# Mutating a nanobody against an IS1 family transposase

The target was an IS1 family transposase from Mesorhizobium sp., possibly a single domain of it, and the binder was a 126-residue nanobody.

Target sequence: MTIPLDLSDADLTFACPYCAHPLVKRGSWFKVVSRYRCEKCQSEVRIGYPDKLKLFDHYKRQNGQRPR

Starting nanobody: QVQLVESGGGLVQAGGSLRLSCAVSGRIDDNHALGWFRQAPGKEREFVATINGLGTVTLYADSVKGRFTISRDTAKNMVFLQMNSLKIEDTALYYCAVLDARFYTFGDYIGAVDYWGQGTQVTVSS

Computed backbone of the complex, before any changes:
């Protein structure tokens, strides 16, 4: 599954799982980055391919299209 | 496979207290949080509280701040919700949930849920 091109230019938010500090990047950044270091708590956060698919699917569903 | 079993629900008078428990079977990685949601009859399921894997970050819905406390016991793989100063409006089916802590972005906690429990009923009477 590939992300839509229009999400490549959208700002997406990803929270550090250890301290909740937000990371705001373009979808295109998330497509290519596999890990980053949280600027608040310095923990290494992994972003695997399944995680990227989940992130983009989440943003596609933000308009309340998810199952009840 | 992850399974969640809630307990501790019941009937309580307004102003009273109740403590919910959730036993988590299976393994949850560092990217996941545990949380509580609730659903009153005729309403959509709503976020109540979440606690991250380390237990260091807690978030609460505005409607429960100062009255409810989420906690966890990592050794027993359990999560708890202490509910104080209960109101009639707190009447609902309460669900334990496993969330991806990286994706509960800022007003859409339901979309981040990976696993739901079956729920435990809390009924607050006047």
């Amino acid at each position: 599954m590939t992300i839509p091109l229009d999400l490549s230019d959208a700002d997406l938010t990803f929270a550090c799982p250890y301290c909740a500090h937000p990371l705001v990047k373009r979808g295109s950044w998330f497509k290519v980055v596999s890990r980053y270091r949280c600027e608040k708590c310095q923990s290494e956060v992994r972003i695997g391919y399944p995680d990227k698919l989940k992130l983009f699917d989440h943003y596609k569903r933000q308009n309340g299209q998810r199952p009840r | 496979q992850v399974q969640l079993v809630e307990s501790g629900g019941g009937l309580v008078q307004a102003g009273g207290s109740l403590r919910l428990s959730c036993a988590v079977s299976g393994r949850i990685d560092d990217n996941h949080a545990l949380g509580w949601f609730r659903q009153a009859p005729g309403k959509e399921r709503e976020f109540v509280a979440t606690i991250n894997g380390l237990g260091t970050v807690t978030l609460y819905a505005d409607s429960v701040k100062g009255r409810f406390t989420i906690s966890r016991d990592t050794a027993k793989n359990m999560v708890f919700l202490q509910m104080n100063s209960l109101k009639i409006e707190d009447t609902a089916l309460y669900y334990c949930a496993v969330l991806d802590a990286r994706f509960y972005t800022f007003g859409d906690y339901i979309g981040a849920v990976d696993y739901w429990g079956q729920g435990t009923q809390v009924t607050v009477s006047s």

Numbering runs sequentially along each chain, without an antibody scheme. The site on the target combined a strand carrying T13 to A15, a loop carrying P17 to C19, and a helix bearing D51, K54, L55 and H58. Initially, the binder's CDR1 and CDR2 met the loop, while CDR3 reached all three. All structures and effects described here came from a prediction model and may not reflect real binding.

## N52L and G111S

With N52L and G111S, predicted affinity improved over the starting design, and this variant became the running best. In CDR2, N52 had hydrogen-bonded to the backbone of target Y18, whereas leucine lay against Y18, C19 and A20. Position 111 in CDR3 stayed peripheral, grazing target H58. Binder F103 gained contact with H58, while binder D30, T56 and R102 each lost an interaction. Nonpolar coverage of the loop may have outweighed those losses, but neither mutation was tested alone.

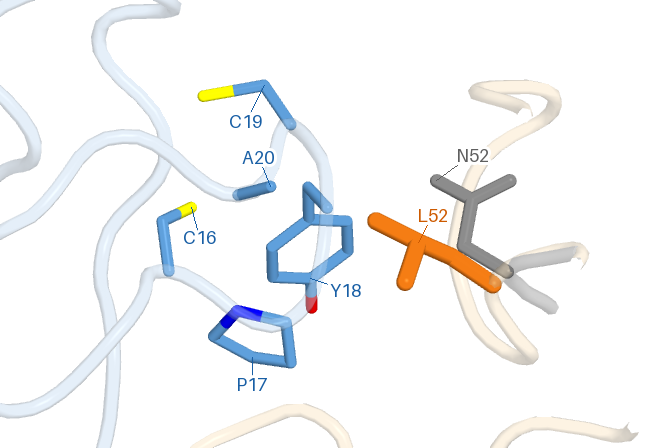
N52L beside target Y18, C19 and A20, with the old side chain gray, the new one orange and target residues blue. Throughout, dashed lines are the polar contacts of just the one model drawn; only those that persist from model to model count as bonds in the text.

## F103Q

The F103Q variant, set against the running best, was a far weaker predicted binder. The CDR3 phenylalanine had rested against target F14, K54, L55 and H58, and with glutamine the model could not place the binder reliably. A polar amide was probably a poor substitute for a broad ring on this largely nonpolar patch.

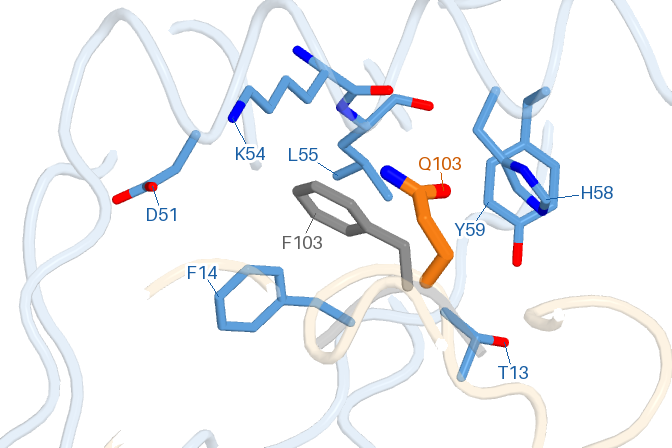
F103Q with target F14, K54, L55 and H58.

## T105S and F106G

Carrying T105S and F106G, the binder was predicted to be weaker than the running best. In CDR3, T105 had leaned on target T13, while serine only skimmed target Y59. Position 106 made no consistent contact as either residue. Losing the T13 contact may have mattered, although the two effects could not be separated.

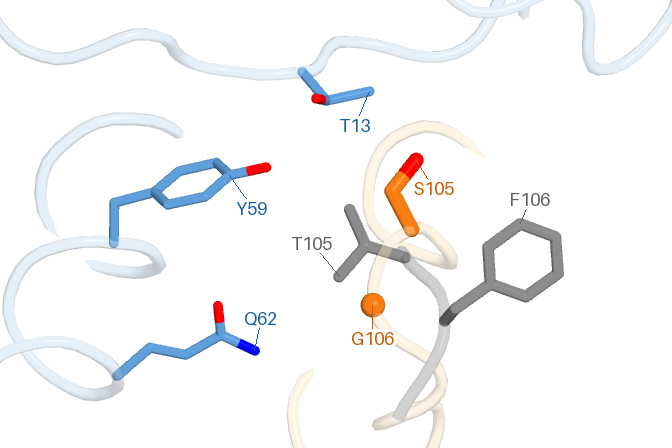
T105S and F106G near target T13, Y59 and Q62.

## L52N and Y104G

With L52N and Y104G, computed affinity sank below the running best, and the binding position became uncertain. The reversion removed the leucine covering target Y18, C19 and A20. Binder Y104 had only brushed target A20, but glycine could have loosened CDR3. Either change might have been responsible.

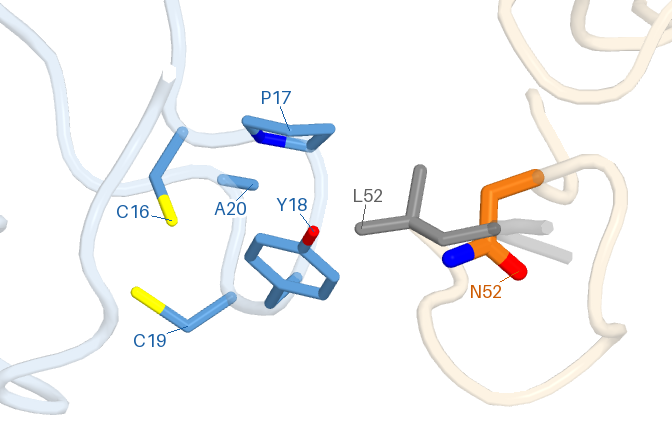
L52N beside target Y18, C19 and A20.

## D30E, G53W, Y104I and T105S

The variant with D30E, G53W, Y104I and T105S was expected to bind more avidly than the running best, and all four were carried forward. In CDR1, the longer glutamate reached target Y18, which D30 no longer contacted steadily. W53 in CDR2 added a faint touch on target P17, and I104 grazed target A20 as tyrosine had. S105 kept only light contact with target T13 and A15, and binder R102 came near the like-charged target K54. Better coverage of the loop was a plausible explanation, though no single mutation could take the credit.

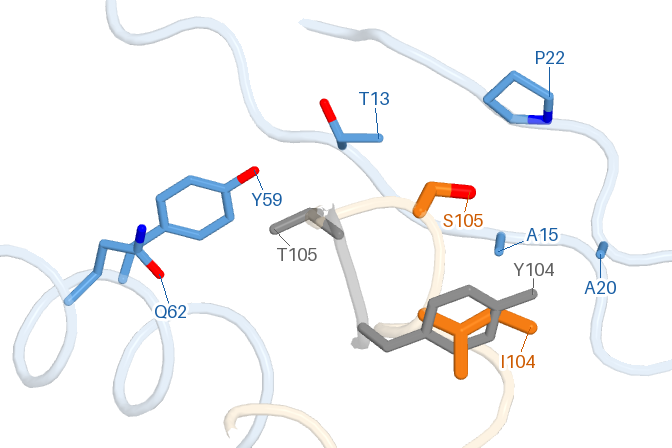
T105S and Y104I with target T13, A15 and A20.

## S105V

The S105V form gripped the target about as tightly in the prediction, so serine stayed. Valine settled against target T13 and A15, which serine had only skirted. Fuller contact at this strand evidently did not guarantee a gain.

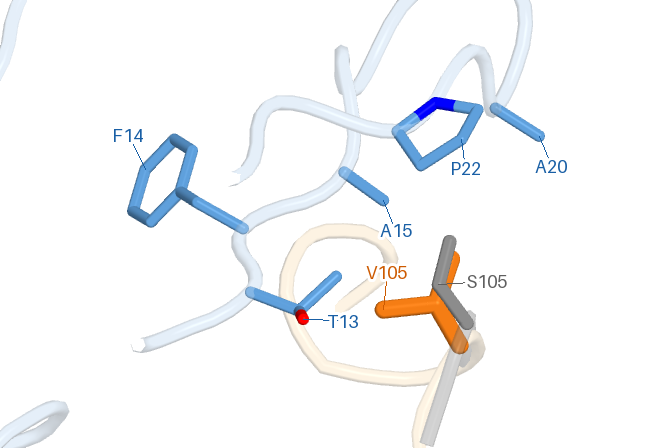
S105V beside target T13 and A15.

## F106G

With F106G alone, predicted affinity improved greatly, giving a new running best. By then the binder's F106 lay against target H58 and Y59, and glycine made no lasting contact, so the contacts did not explain the gain. Removing the ring or freeing the backbone may have let CDR3 settle better. Any such benefit seemed to depend on context, since F106G with T105S had fared worse before D30E, G53W and Y104I were present.

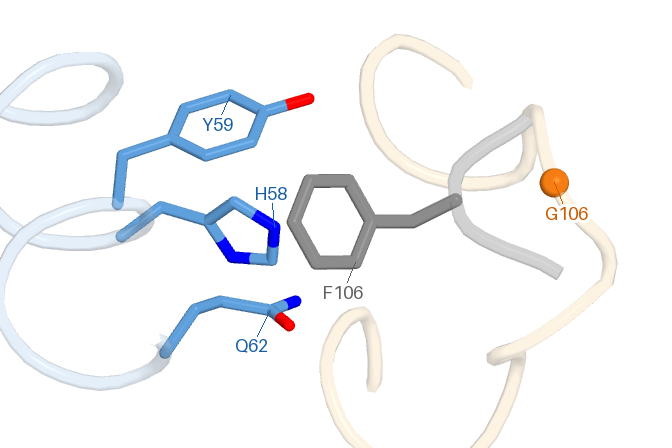
F106G near target H58, Y59 and Q62.

## L52D

The L52D variant, set against the running best, was a much weaker modelled binder. Leucine had covered target Y18, C19 and A20, while aspartate left no dependable arrangement of the complex. Burying a carboxylate without a compensating partner is costly, so this lone mutation suggested a need for nonpolar contact here.

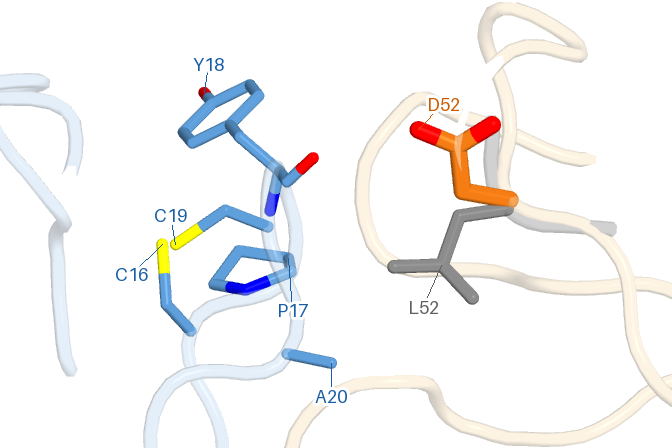
L52D beside target Y18, C19 and A20.

## R102F, S111H, A112Y and D114E

Carrying R102F, S111H, A112Y and D114E, all in CDR3, the binder was predicted to be far weaker, and its placement was unresolved. R102 had lain against target F14 and P17, formed a salt bridge with D51, and hydrogen-bonded backbone to backbone with A15. Phenylalanine could not supply that charge. Binder S111 had hydrogen-bonded to target Q62, A112 had grazed H58, and D114 had paired with K54. Larger side chains might have disturbed any of these.

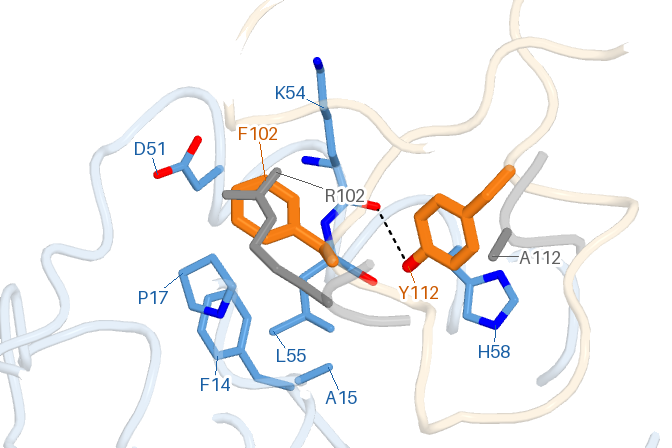
R102F and A112Y with target F14, P17, D51 and H58.

## N31Q, L52I, R102S and I104L

With N31Q, L52I, R102S and I104L, computed affinity fell far below the running best, and no reliable complex emerged. Serine could reproduce neither the reach of binder R102 across target F14 and P17 nor its salt bridge with D51. Isoleucine kept position 52 nonpolar but changed its shape against the target loop. Binder N31 and I104 had been marginal contacts, making R102S a likely, though unproven, cause.

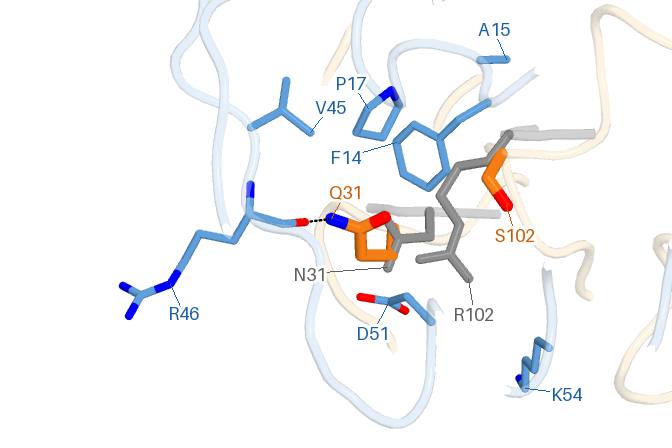
R102S and N31Q with target F14, P17 and D51.

## E30K and S111L

The variant with E30K and S111L was expected to bind less avidly than the running best. Binder E30 had both touched and hydrogen-bonded to target Y18, and lysine kept only the touch. Likewise, leucine rested against target Q62 without serine's hydrogen bond. The lost polar interactions offered a reasonable explanation, with their shares unknown.

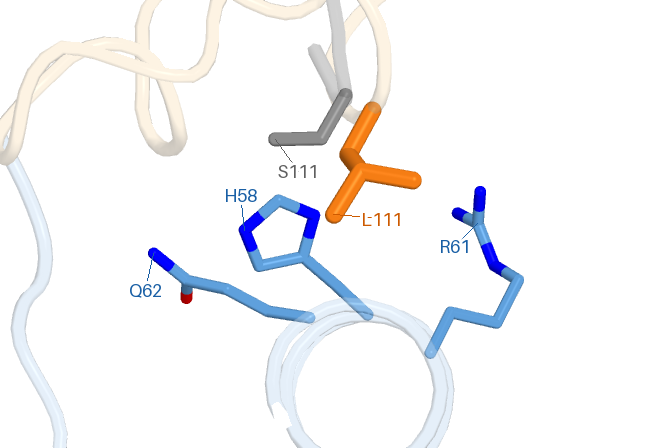
S111L near target H58, R61 and Q62.

## L52Q, D100Q, A101V and D108E

The form with L52Q, D100Q, A101V and D108E gripped far less tightly in the model, which found no convincing fit. Glutamine made binder position 52 polar and removed the charge that paired binder D100 with target K54. Valine added bulk where A101 had met target P17, while D108 had merely skimmed target Q62. Several explanations were therefore possible.

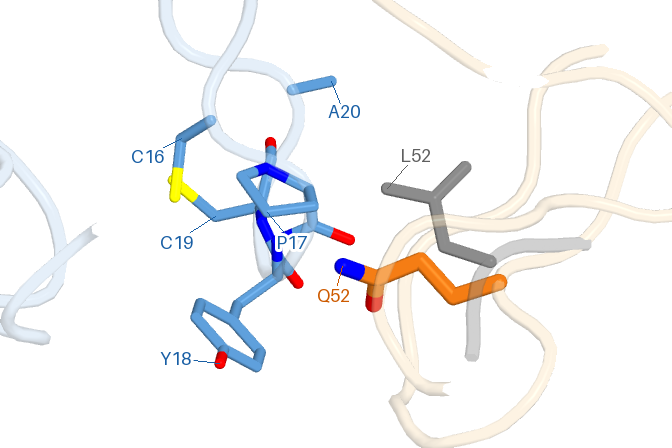
L52Q beside target Y18, C19 and A20, with the variant laid onto the earlier design's pose.

## D100S and F103L

With D100S and F103L, predicted affinity diminished sharply, and the binder's position was in doubt. Both CDR3 residues had engaged the target helix, D100 through a salt bridge with K54 and F103 by lying across K54, L55 and H58. Serine lacked the charge, and leucine, although hydrophobic, lacked the flat aromatic face.

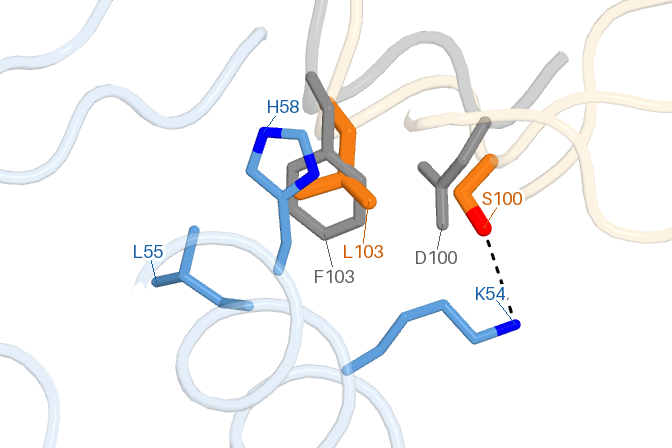
F103L and D100S with target K54, L55 and H58.

## N31W and L54S

The variant with N31W and L54S, set against the running best, was a weaker predicted binder. In CDR1, tryptophan pressed against target P17, where asparagine had only brushed P17 and D51. In CDR2, serine kept little of leucine's contact with target Y18. The loss at Y18 may have outweighed the new contact, or the tryptophan may itself have been unhelpful.

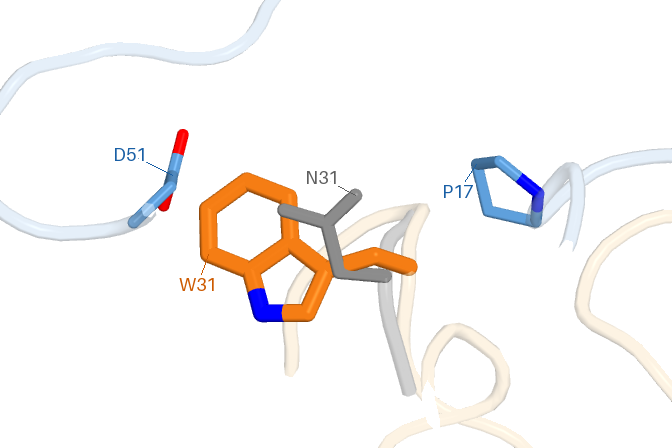
N31W near target P17 and D51.

## D100I and F103L

Carrying D100I and F103L, the binder was expected to be much weaker than the running best and could not be positioned with confidence. Isoleucine could no more form a salt bridge with target K54 than serine could. Because both variants also replaced the F103 ring over target K54, L55 and H58, neither isolated the role of binder D100.

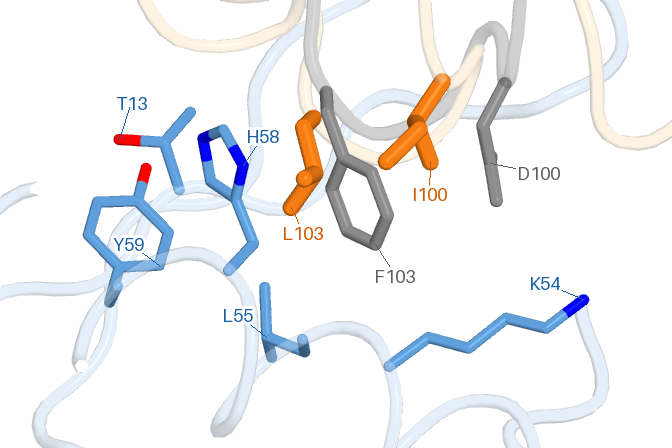
F103L and D100I with target K54, L55 and H58.

## N31E, A101R, D108W and I110S

With N31E, A101R, D108W and I110S, modelled affinity dropped far below the running best, leaving no trustworthy binding geometry. Arginine may have crowded the spot where binder A101 met target P17, and glutamate at binder position 31 may have been repelled by target D51. Binder D108 and I110 had only glancing contact with target Q62 and R68, respectively, so the contacts said little about their part.

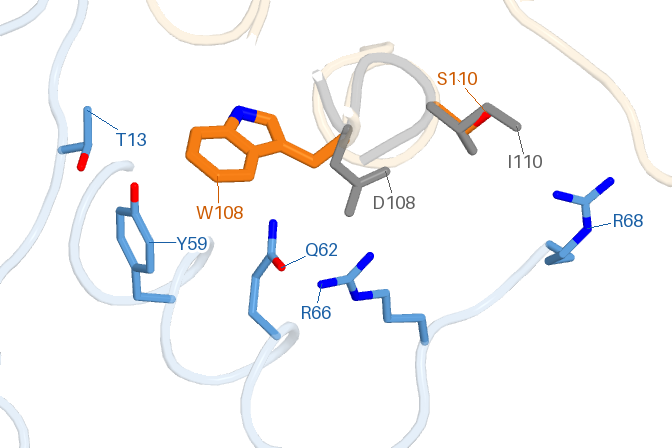
D108W and I110S near target Q62 and R68, with the variant laid onto the earlier design's pose.

## The overall best design

The best design was the one reached with F106G alone, and it carried D30E, N52L, G53W, Y104I, T105S, F106G and G111S. It was predicted to bind far better than the start, with a confidently modelled interface.

Final nanobody: QVQLVESGGGLVQAGGSLRLSCAVSGRIDENHALGWFRQAPGKEREFVATILWLGTVTLYADSVKGRFTISRDTAKNMVFLQMNSLKIEDTALYYCAVLDARFISGGDYISAVDYWGQGTQVTVSS

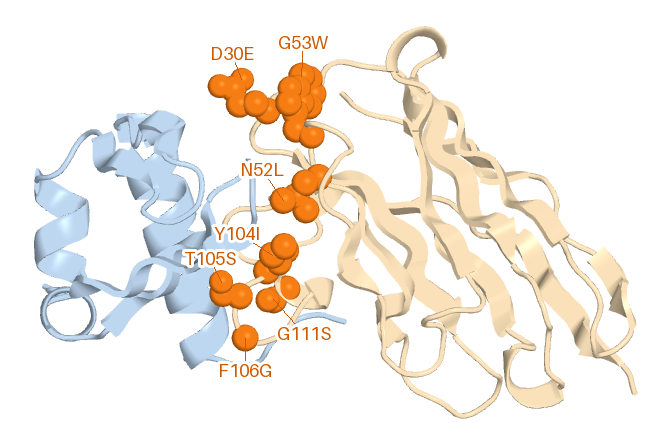
The whole final complex, with the target pale blue, the binder pale orange and side chains that differ from the start as orange spheres.

## What this target wants from a binder

At the target's P17 to A20 stretch, the predictions favored nonpolar cover from binder L52, L54 and V57, a small A101, and a glutamate at position 30 to hydrogen-bond with Y18. At the target helix, they favored an aromatic F103 over K54, L55 and H58, acidic D100 and D114 paired with K54, and a small polar S111 for Q62. Binder R102 linked the target's strand, loop and helix, its positive charge matched to D51.

The clearest changes to avoid were aspartate at binder position 52 and glutamine at 103, each tested alone, while most other preferences rested on combined mutations or modelled contacts. More contact was not always favored: valine at 105 brought no predicted gain, and in the final background glycine at 106 did far better than a phenylalanine that touched the target.